The starting design was an antibody Fv modelled against an archaeal YokE-like PH domain-containing protein. Its heavy chain (HC) laid CDR-H3 along a target loop and reached a nearby helix with CDR-H1 and CDR-H2, while its light chain (LC) covered the adjoining loop surface.

Target sequence: MSYEILVEIKRHVLENYSDALLREPIIIRRRLRIYLIDGTFIDVRYANLYEYSLHWQGKNKLIRVDTAPHYPQLSSYPRHLHLFTENNVIEDEVTSIGANPVDNVRSFLEFVFRKGKDP

Starting design: VH: EVQLVESGGGLIQPGGSLRLSCSASEFSIEDYYMTWVRQAPGKGLEWVSIITVVGTAYYADSVKGRFSISRDDSRNTLYLQMNSLRAEDTAVYYCARRQRKVVNDPGNPPHWIWGQGTMVTVSS VL: QSALTQPPSASGSPGQSVTISCTGTRSNVRLIDFVSWYQQHPGKAPKLIISEVNKRASGVPARFSGSKSGNRASLTVSGLQTEDEADYYCSSYDSNRYRLVFGTGTKVTVL

Computed backbone of the complex, before any changes:
Amino acid sequence: MSYEILVEIKRHVLENYSDALLREPIIIRRRLRIYLIDGTFIDVRYANLYEYSLHWQGKNKLIRVDTAPHYPQLSSYPRHLHLFTENNVIEDEVTSIGANPVDNVRSFLEFVFRKGKDP
Amino acid sequence: EVQLVESGGGLIQPGGSLRLSCSASEFSIEDYYMTWVRQAPGKGLEWVSIITVVGTAYYADSVKGRFSISRDDSRNTLYLQMNSLRAEDTAVYYCARRQRKVVNDPGNPPHWIWGQGTMVTVSS
Amino acid sequence: QSALTQPPSASGSPGQSVTISCTGTRSNVRLIDFVSWYQQHPGKAPKLIISEVNKRASGVPARFSGSKSGNRASLTVSGLQTEDEADYYCSSYDSNRYRLVFGTGTKVTVL
Repeated sequence: MSYEILVEIKRHVLENYSDALLREPIIIRRRLRIYLIDGTFIDVRYANLYEYSLHWQGKNKLIRVDTAPHYPQLSSYPRHLHLFTENNVIEDEVTSIGANPVDNVRSFLEFVFRKGKDP
Repeated sequence: EVQLVESGGGLIQPGGSLRLSCSASEFSIEDYYMTWVRQAPGKGLEWVSIITVVGTAYYADSVKGRFSISRDDSRNTLYLQMNSLRAEDTAVYYCARRQRKVVNDPGNPPHWIWGQGTMVTVSS
Repeated sequence: QSALTQPPSASGSPGQSVTISCTGTRSNVRLIDFVSWYQQHPGKAPKLIISEVNKRASGVPARFSGSKSGNRASLTVSGLQTEDEADYYCSSYDSNRYRLVFGTGTKVTVL
């Protein structure tokens, strides 16, 4: 199930975002790595529809949405978003638990394109 | 000061269409998810629609298929396209912005910042 | 059916206390954990008075307080004044469904 999720995501990314890719995305173990044209990357992990991590790694900053149950003070719990630094944690405004993983990754990619410009 | 100003309301016949606008000042809407809420005369508050920062839209069942929310970040404006209007759509329409929760700022609880509303009347 | 239910009315004399309940459904117990309360006078937009159950908004008098127990939140207006006569709505955000939920509303009358 989780491997098949990553395969479907990889397929959609190749079909719809090829002009933003540096190279073909690679699945290693339980992680899909998407290489962006600017030399940054996104790591995608899905255990199931309810437990996932979407991580963009820039040169000096990061963006990550994950479902680790660390922040019960958030209305989006267990979902939360690390914006630019690990300790800047906000409500997840990008994904939904139980949604189609392709839709969640698409939303995350679009969020990264809007926020992830790195001077 | 942060402000939201709705416009585009008016009188329309059933079956007609209207487009509402919500202009924002002193902040950029591109960083926020935005919503429409309505209140029929003498009735309670009813959520209508929300749009995320990446443009994903959600709708109340009562308007799904007839209303369309959109955002134009370059004009700093939120829209609600209302088609196939019915008498029960008569209401004051408010736009609102969510003030988000930041874990490292516990003294800033989440809430919504509201506009003043625009009146839509659907009547023969 | 609304996911948040309030009594349709409540009343009290000046100086007394009025308590308004906001009851969620058992299917989404976390809605109560993030309840806001709005005050609305006739012809006006709703005004935020409390967020996150018990945190007063800036400029709101201390006589307004909030609490929760189980699937129920409460707004208490102590030392009731004539200007407190208004409609009151609880509200919460269902984050995973990306939708705002409003209670059914309570008209408070000052006798």

All structures and binding outcomes here were predictions, with no affinity measurements behind them. Numbering is sequential along each chain, not by an antibody scheme. Binder residues carry HC or LC, and unprefixed residues belong to the target.

At the centre, HC K101 and HC V103 paired their backbones with those of E91 and V89, while HC R98 and HC R100 formed salt bridges with E91 and E93. LC S95, LC N96 and LC Y98 all hydrogen bonded to R79. On the helix, HC V53 and HC V54 rested against F111, and HC D31 paired with K115. Each round was made from, and compared with, the best design so far, called the working design.

Round 1 swapped HC R98Q and HC K101G, both in CDR-H3, and predicted affinity fell sharply. The arginine had bonded to S75 and E91, and the lysine had lain against L74 and E91. The variant could not be placed reliably on the target. Losing charge beside E91 and loosening the paired backbone with glycine were both plausible causes.

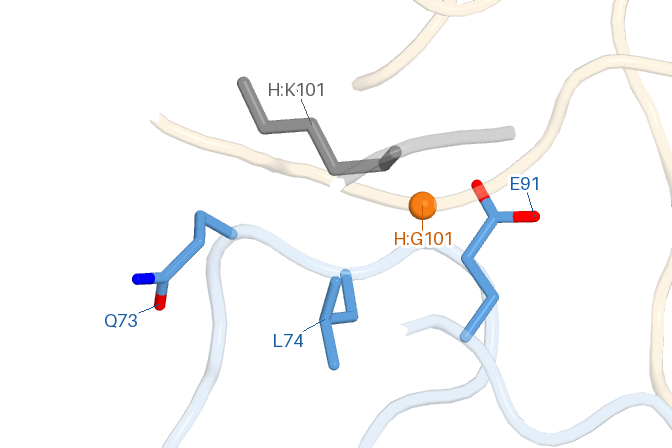
HC K101G laid onto the earlier pose, with the old side chain in gray, the new residue in orange and target Q73, L74 and E91 in blue. Only one of the repeated predictions is pictured each time, with dashes for its possible hydrogen bonds; the discussion ignores those that don't recur across predictions.

Round 2 combined HC T56S in CDR-H2 with LC R30L in CDR-L1, giving a much poorer predicted binder. The arginine had hydrogen bonded to the backbones of P72 and L74 and leaned on Y77, whereas leucine held no lasting contact. Serine lost the threonine's faint touch on S107. Elsewhere, LC Y98 lost its bonds to R79 and V94, although HC E30 gained a salt bridge with R114. Neither swap could be blamed alone.

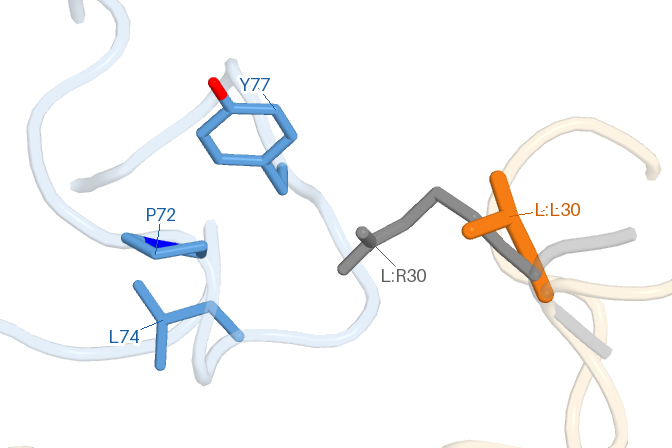
LC R30L beside target P72, L74 and Y77.

With HC K101P and the CDR-L3 swap LC S95L in round 3, predicted affinity dropped steeply, and no dependable pose emerged. Proline lacks a backbone amide hydrogen, so it may have disrupted the pairing of HC K101 with E91. Leucine put a larger, nonpolar group where the serine had sat against S76 and bonded to R79.

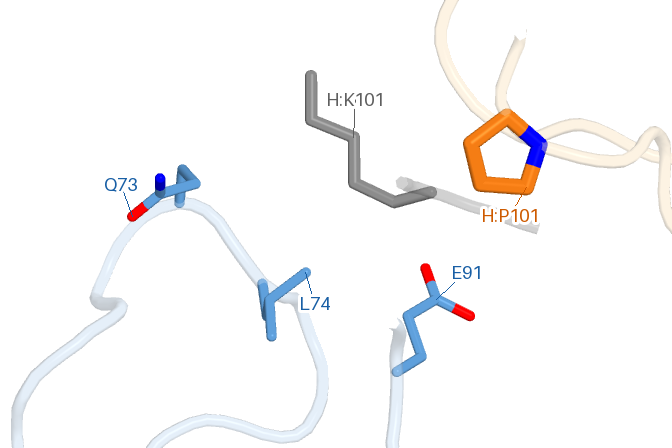
HC K101P overlaid on the earlier pose, with target Q73, L74 and E91.

Round 4 tried HC Y33H in CDR-H1 and HC P110K in CDR-H3. The result was a far poorer predicted binder. Histidine kept the tyrosine's contact with E93 and added a bond to its backbone, and lysine formed a salt bridge with E91, which proline had only grazed. These apparent gains did not explain the result, though the proline may have been supporting the shape of CDR-H3.

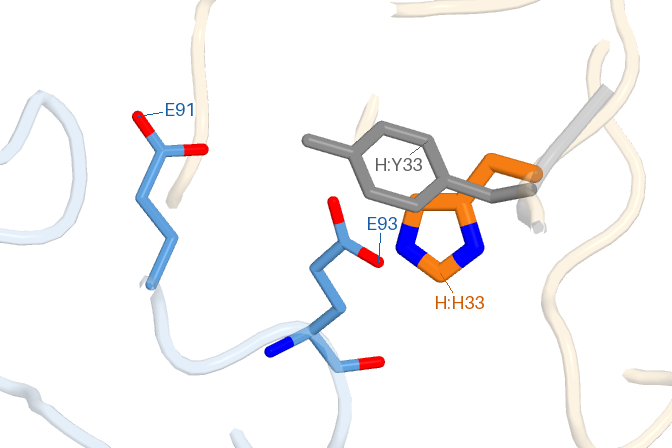
HC Y33H near target E91 and E93.

In round 5, HC R98F and HC R100Y lowered predicted affinity greatly. Aromatic rings replaced the arginines that had paired with E91 and E93, and the variant had no trustworthy placement. Uncharged bulk probably suited this acidic patch badly, but the two positions need not have contributed equally.

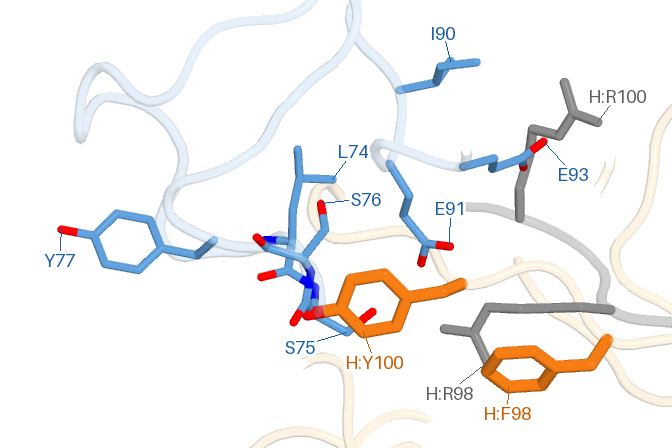
HC R98F and HC R100Y on the earlier pose, with target residues including S75, I90, E91 and E93.

Round 6 made LC D33N and LC N96A, and predicted affinity fell a long way. LC position 33, in CDR-L1, had no stable contact before or after. LC N96 had hydrogen bonded to R79, S96 and the backbone of I97, while alanine merely brushed R79 and S96. Removing that polar network seemed the likelier cause, although it was not tested separately.

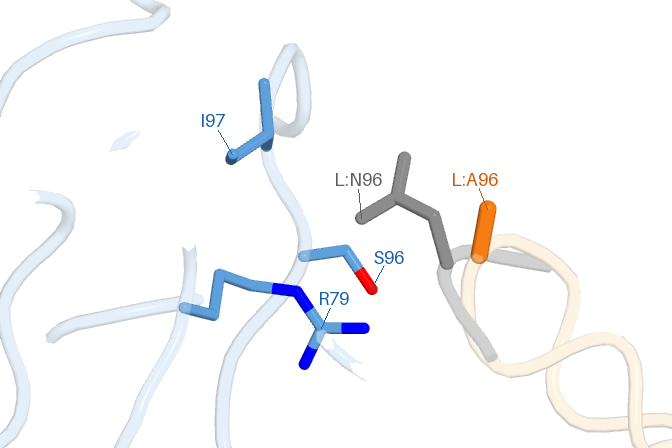
LC N96A with target R79, S96 and I97.

Round 7 paired HC T52E in CDR-H2 with LC S95R and produced a much poorer predicted binder. The threonine had been just within reach of E93, and the serine had bonded to R79. The new pose was uncertain, but each swap would have brought a charge near a like charge on the target, suggesting repulsion.

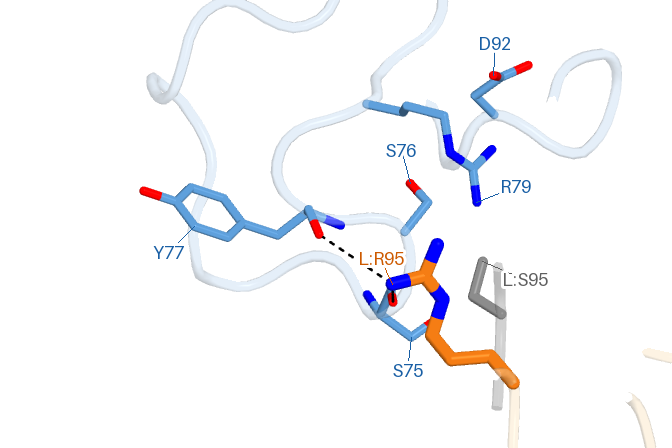
LC S95R among target S75, S76, Y77, R79 and D92.

Round 8 introduced HC Y33F and LC R30P, and predicted affinity rose. Phenylalanine lay against E93 as tyrosine had, so the hydroxyl appeared dispensable. Proline gave up the arginine's contacts with P72, L74 and Y77, which made their loss alone an unlikely explanation for round 2. HC R100 gained packing against E91 as HC K101 lost it, HC R98 released S75, and HC V54 left S107. These contacts did not account for the gain, though proline may have steadied CDR-L1. Both swaps entered the working design.

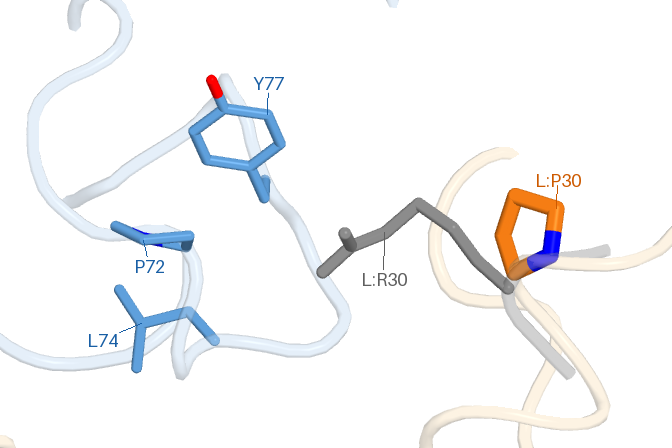
LC R30P beside target P72, L74 and Y77.

LC F34G and LC S95Y followed in round 9, and predicted affinity fell far below that of the new working design. The CDR-L1 phenylalanine had covered Q73, L74 and S75, which glycine had no side chain to do. Tyrosine may also have crowded the serine's site by S76 and R79, though there was no reliable pose to confirm it.

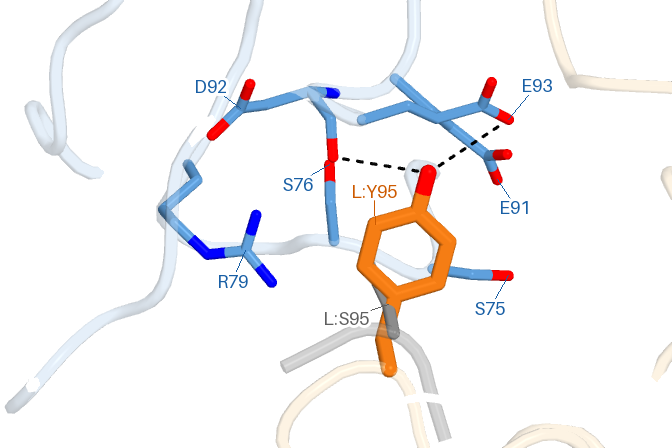
LC S95Y with target S75, S76, R79 and E91 to E93.

Round 10 changed CDR-L3 with LC Y93R and LC S95N, yielding a far poorer predicted binder. The tyrosine had only skimmed S75, but it may have supported the loop facing R79. Asparagine, though polar, might not have reproduced serine's short hydrogen bonding reach. The variant's position on the target remained unresolved.

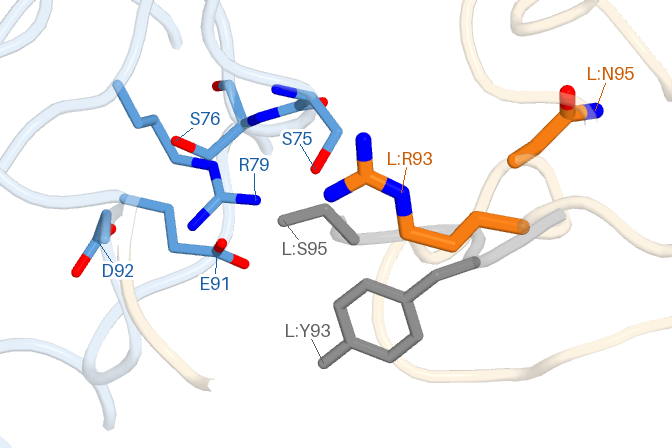
LC Y93R and LC S95N superimposed on the earlier pose, with target S75, S76, R79, E91 and D92.

After HC T56L and HC R98K in round 11, predicted affinity fell. Leucine, like threonine, scarcely met S107. Lysine kept the salt bridge to E91 and added another to E93, so the contacts offered no clear reason for the decline. Arginine's flat, branched tip may have fitted better, or the cost may have come from the leucine.

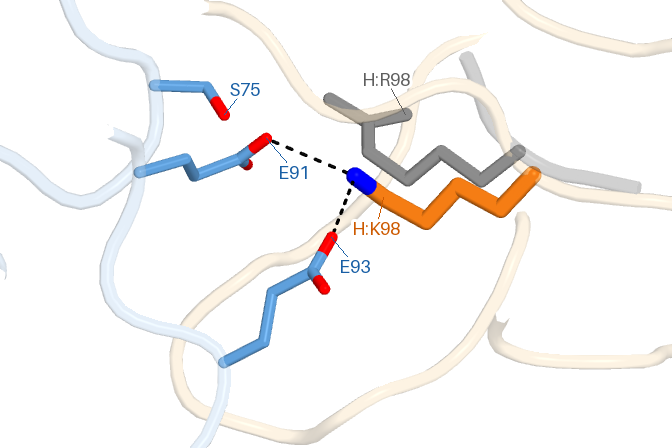
HC R98K near target S75, E91 and E93.

Round 12 joined HC T56S to HC P110Y and gave a poorer predicted binder. Serine stayed marginal at S107. Unlike proline, tyrosine packed against and hydrogen bonded to S75 and E91, and HC R98 and LC S95 also gained bonds to S75. However, HC K101 lost its backbone pairing with E91, and packing lapsed between HC R100 and E91 and between LC N96 and I97. The new contacts may have displaced more valuable ones.

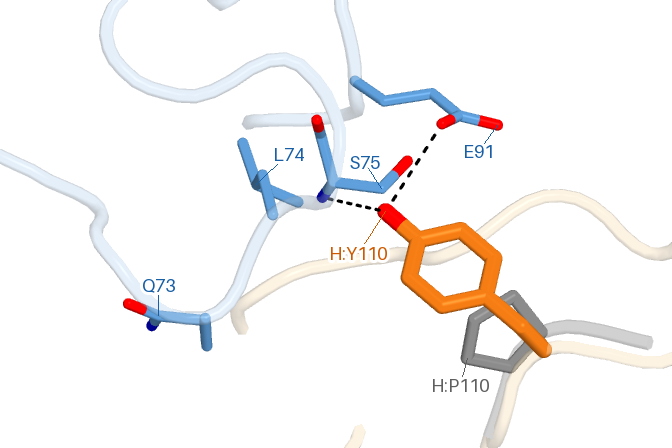
HC P110Y with target Q73, L74, S75 and E91.

Round 13 tested HC D31E and HC V103I, leaving predicted affinity about level. Isoleucine preserved valine's contacts with Y71, Q73, L74 and V89, including the backbone pairing. The longer glutamate lost the salt bridge to K115, and framework residue HC D73 lost its bridge to R114, suggesting that these charge pairs contributed little. Neither swap was kept.

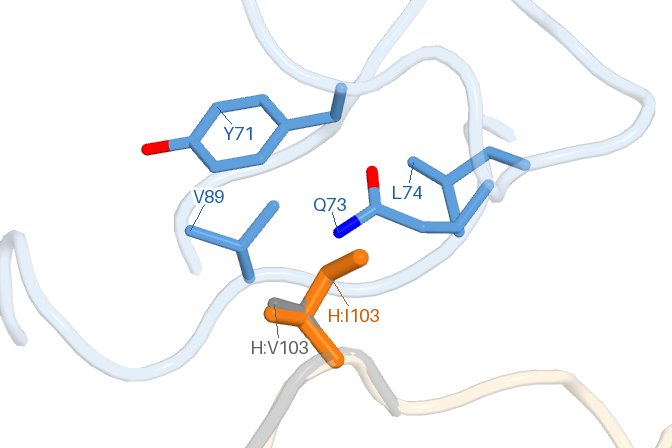
HC V103I against target Y71, Q73, L74 and V89.

Round 14 brought HC F33S and HC R100P, and the variant was a better predicted binder. Serine exchanged ring packing for a hydrogen bond to E93. Proline stayed against E91 but gave up the arginine's contacts with I90 and E93, salt bridge included. HC V53 now reached E93, HC V54 traded E110 for V94, and HC D73 lost its bridge to R114. Smaller side chains may have let CDR-H2 settle against the target loop while proline stiffened CDR-H3. The pair was carried forward together.

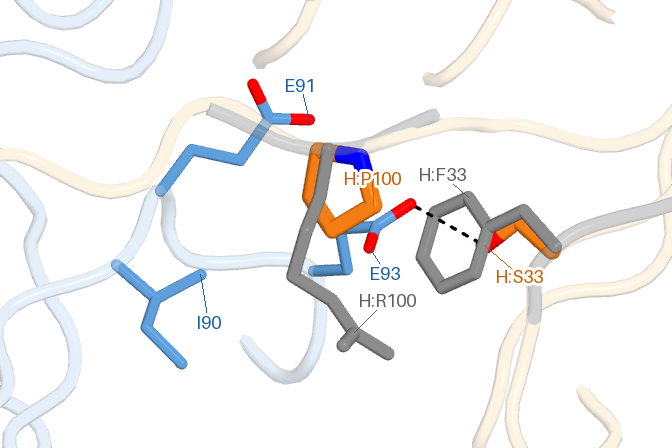
HC F33S and HC R100P beside target I90, E91 and E93.

With HC V103T and LC S95T in round 15, predicted affinity was essentially unchanged. HC T103 lost valine's contact with Y71 but kept the pairing with V89 and added a bond to that backbone. LC T95 retained serine's contacts with S76 and R79 and also engaged S75, consistent with a small hydroxyl side chain suiting this site. The working design stayed as it was.

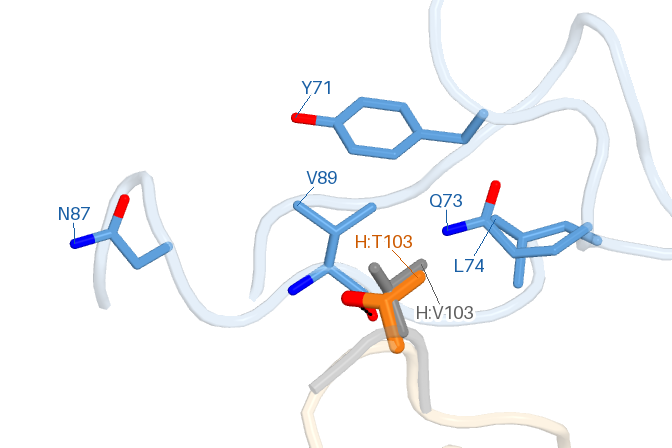
HC V103T among target Y71, Q73, L74, N87 and V89.

Round 16 combined HC Y58K in CDR-H2 with HC R98I, and predicted affinity fell heavily. Neither new residue held a contact, whereas tyrosine had lightly touched S96 and arginine had bridged to E91. HC V53 also left E93, although HC K101 gained packing against Q73 and E91 and HC D73 regained R114. Losing the charge beside E91 was a likely contributor, in line with rounds 1 and 5.

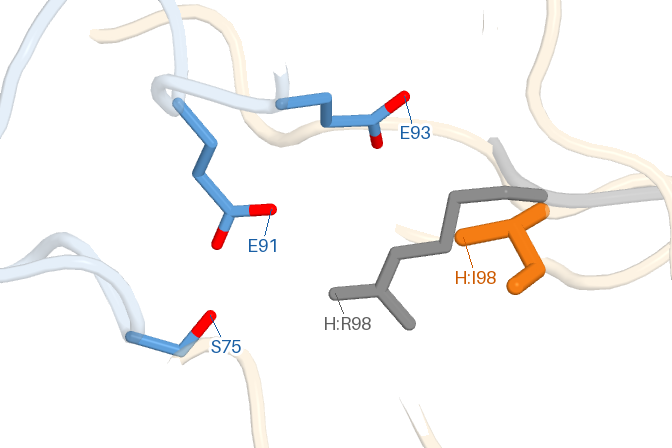
HC R98I near target S75, E91 and E93.

The best design overall came from round 14 and was a far better predicted binder than the start, with a confidently modelled interface. It differed from the start by HC Y33S (by way of phenylalanine), HC R100P and LC R30P.

Final design: VH: EVQLVESGGGLIQPGGSLRLSCSASEFSIEDYSMTWVRQAPGKGLEWVSIITVVGTAYYADSVKGRFSISRDDSRNTLYLQMNSLRAEDTAVYYCARRQPKVVNDPGNPPHWIWGQGTMVTVSS VL: QSALTQPPSASGSPGQSVTISCTGTRSNVPLIDFVSWYQQHPGKAPKLIISEVNKRASGVPARFSGSKSGNRASLTVSGLQTEDEADYYCSSYDSNRYRLVFGTGTKVTVL

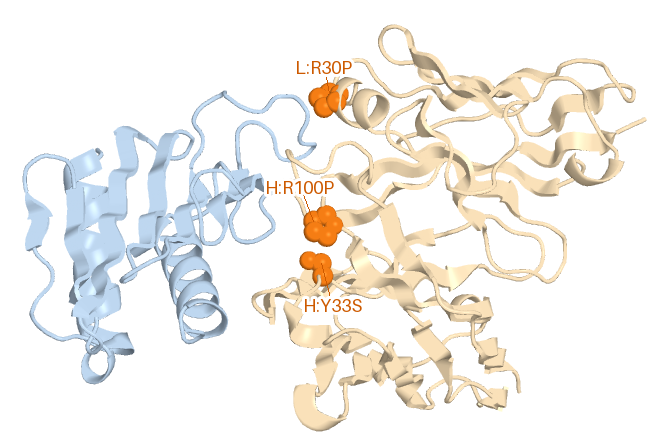
The whole final complex, with the target in pale blue, the binder in pale orange and side chains changed from the start as orange spheres.

Because swaps always came in pairs, preferences at single positions remained inferences. The predictions favored a CDR-H3 that paired its backbone with V89 and E91, with HC K101 retained and a beta-branched residue (valine, isoleucine or threonine) at HC position 103. They favored arginine at HC position 98, facing E91, and proline at HC position 110. On the light chain, they favored the LC F34 ring over Q73 to S75 and a polar cluster around R79, made of LC N96, LC Y98 and serine or threonine at LC position 95. HC V53 and HC V54 supplied nonpolar contact with F111, though they, like LC Y98, were never varied.

Predicted gains came with smaller side chains at HC position 33, beside E93, together with proline at LC position 30 or HC position 100. The predictions disfavored pairs containing glycine or proline at HC position 101, an uncharged residue at HC position 98, anything larger than threonine at LC position 95, or a replacement for HC T56. Extra salt bridges to the target's acidic loop brought no predicted gain, and preserving the backbone pairing and the bonds around R79 appeared to matter more.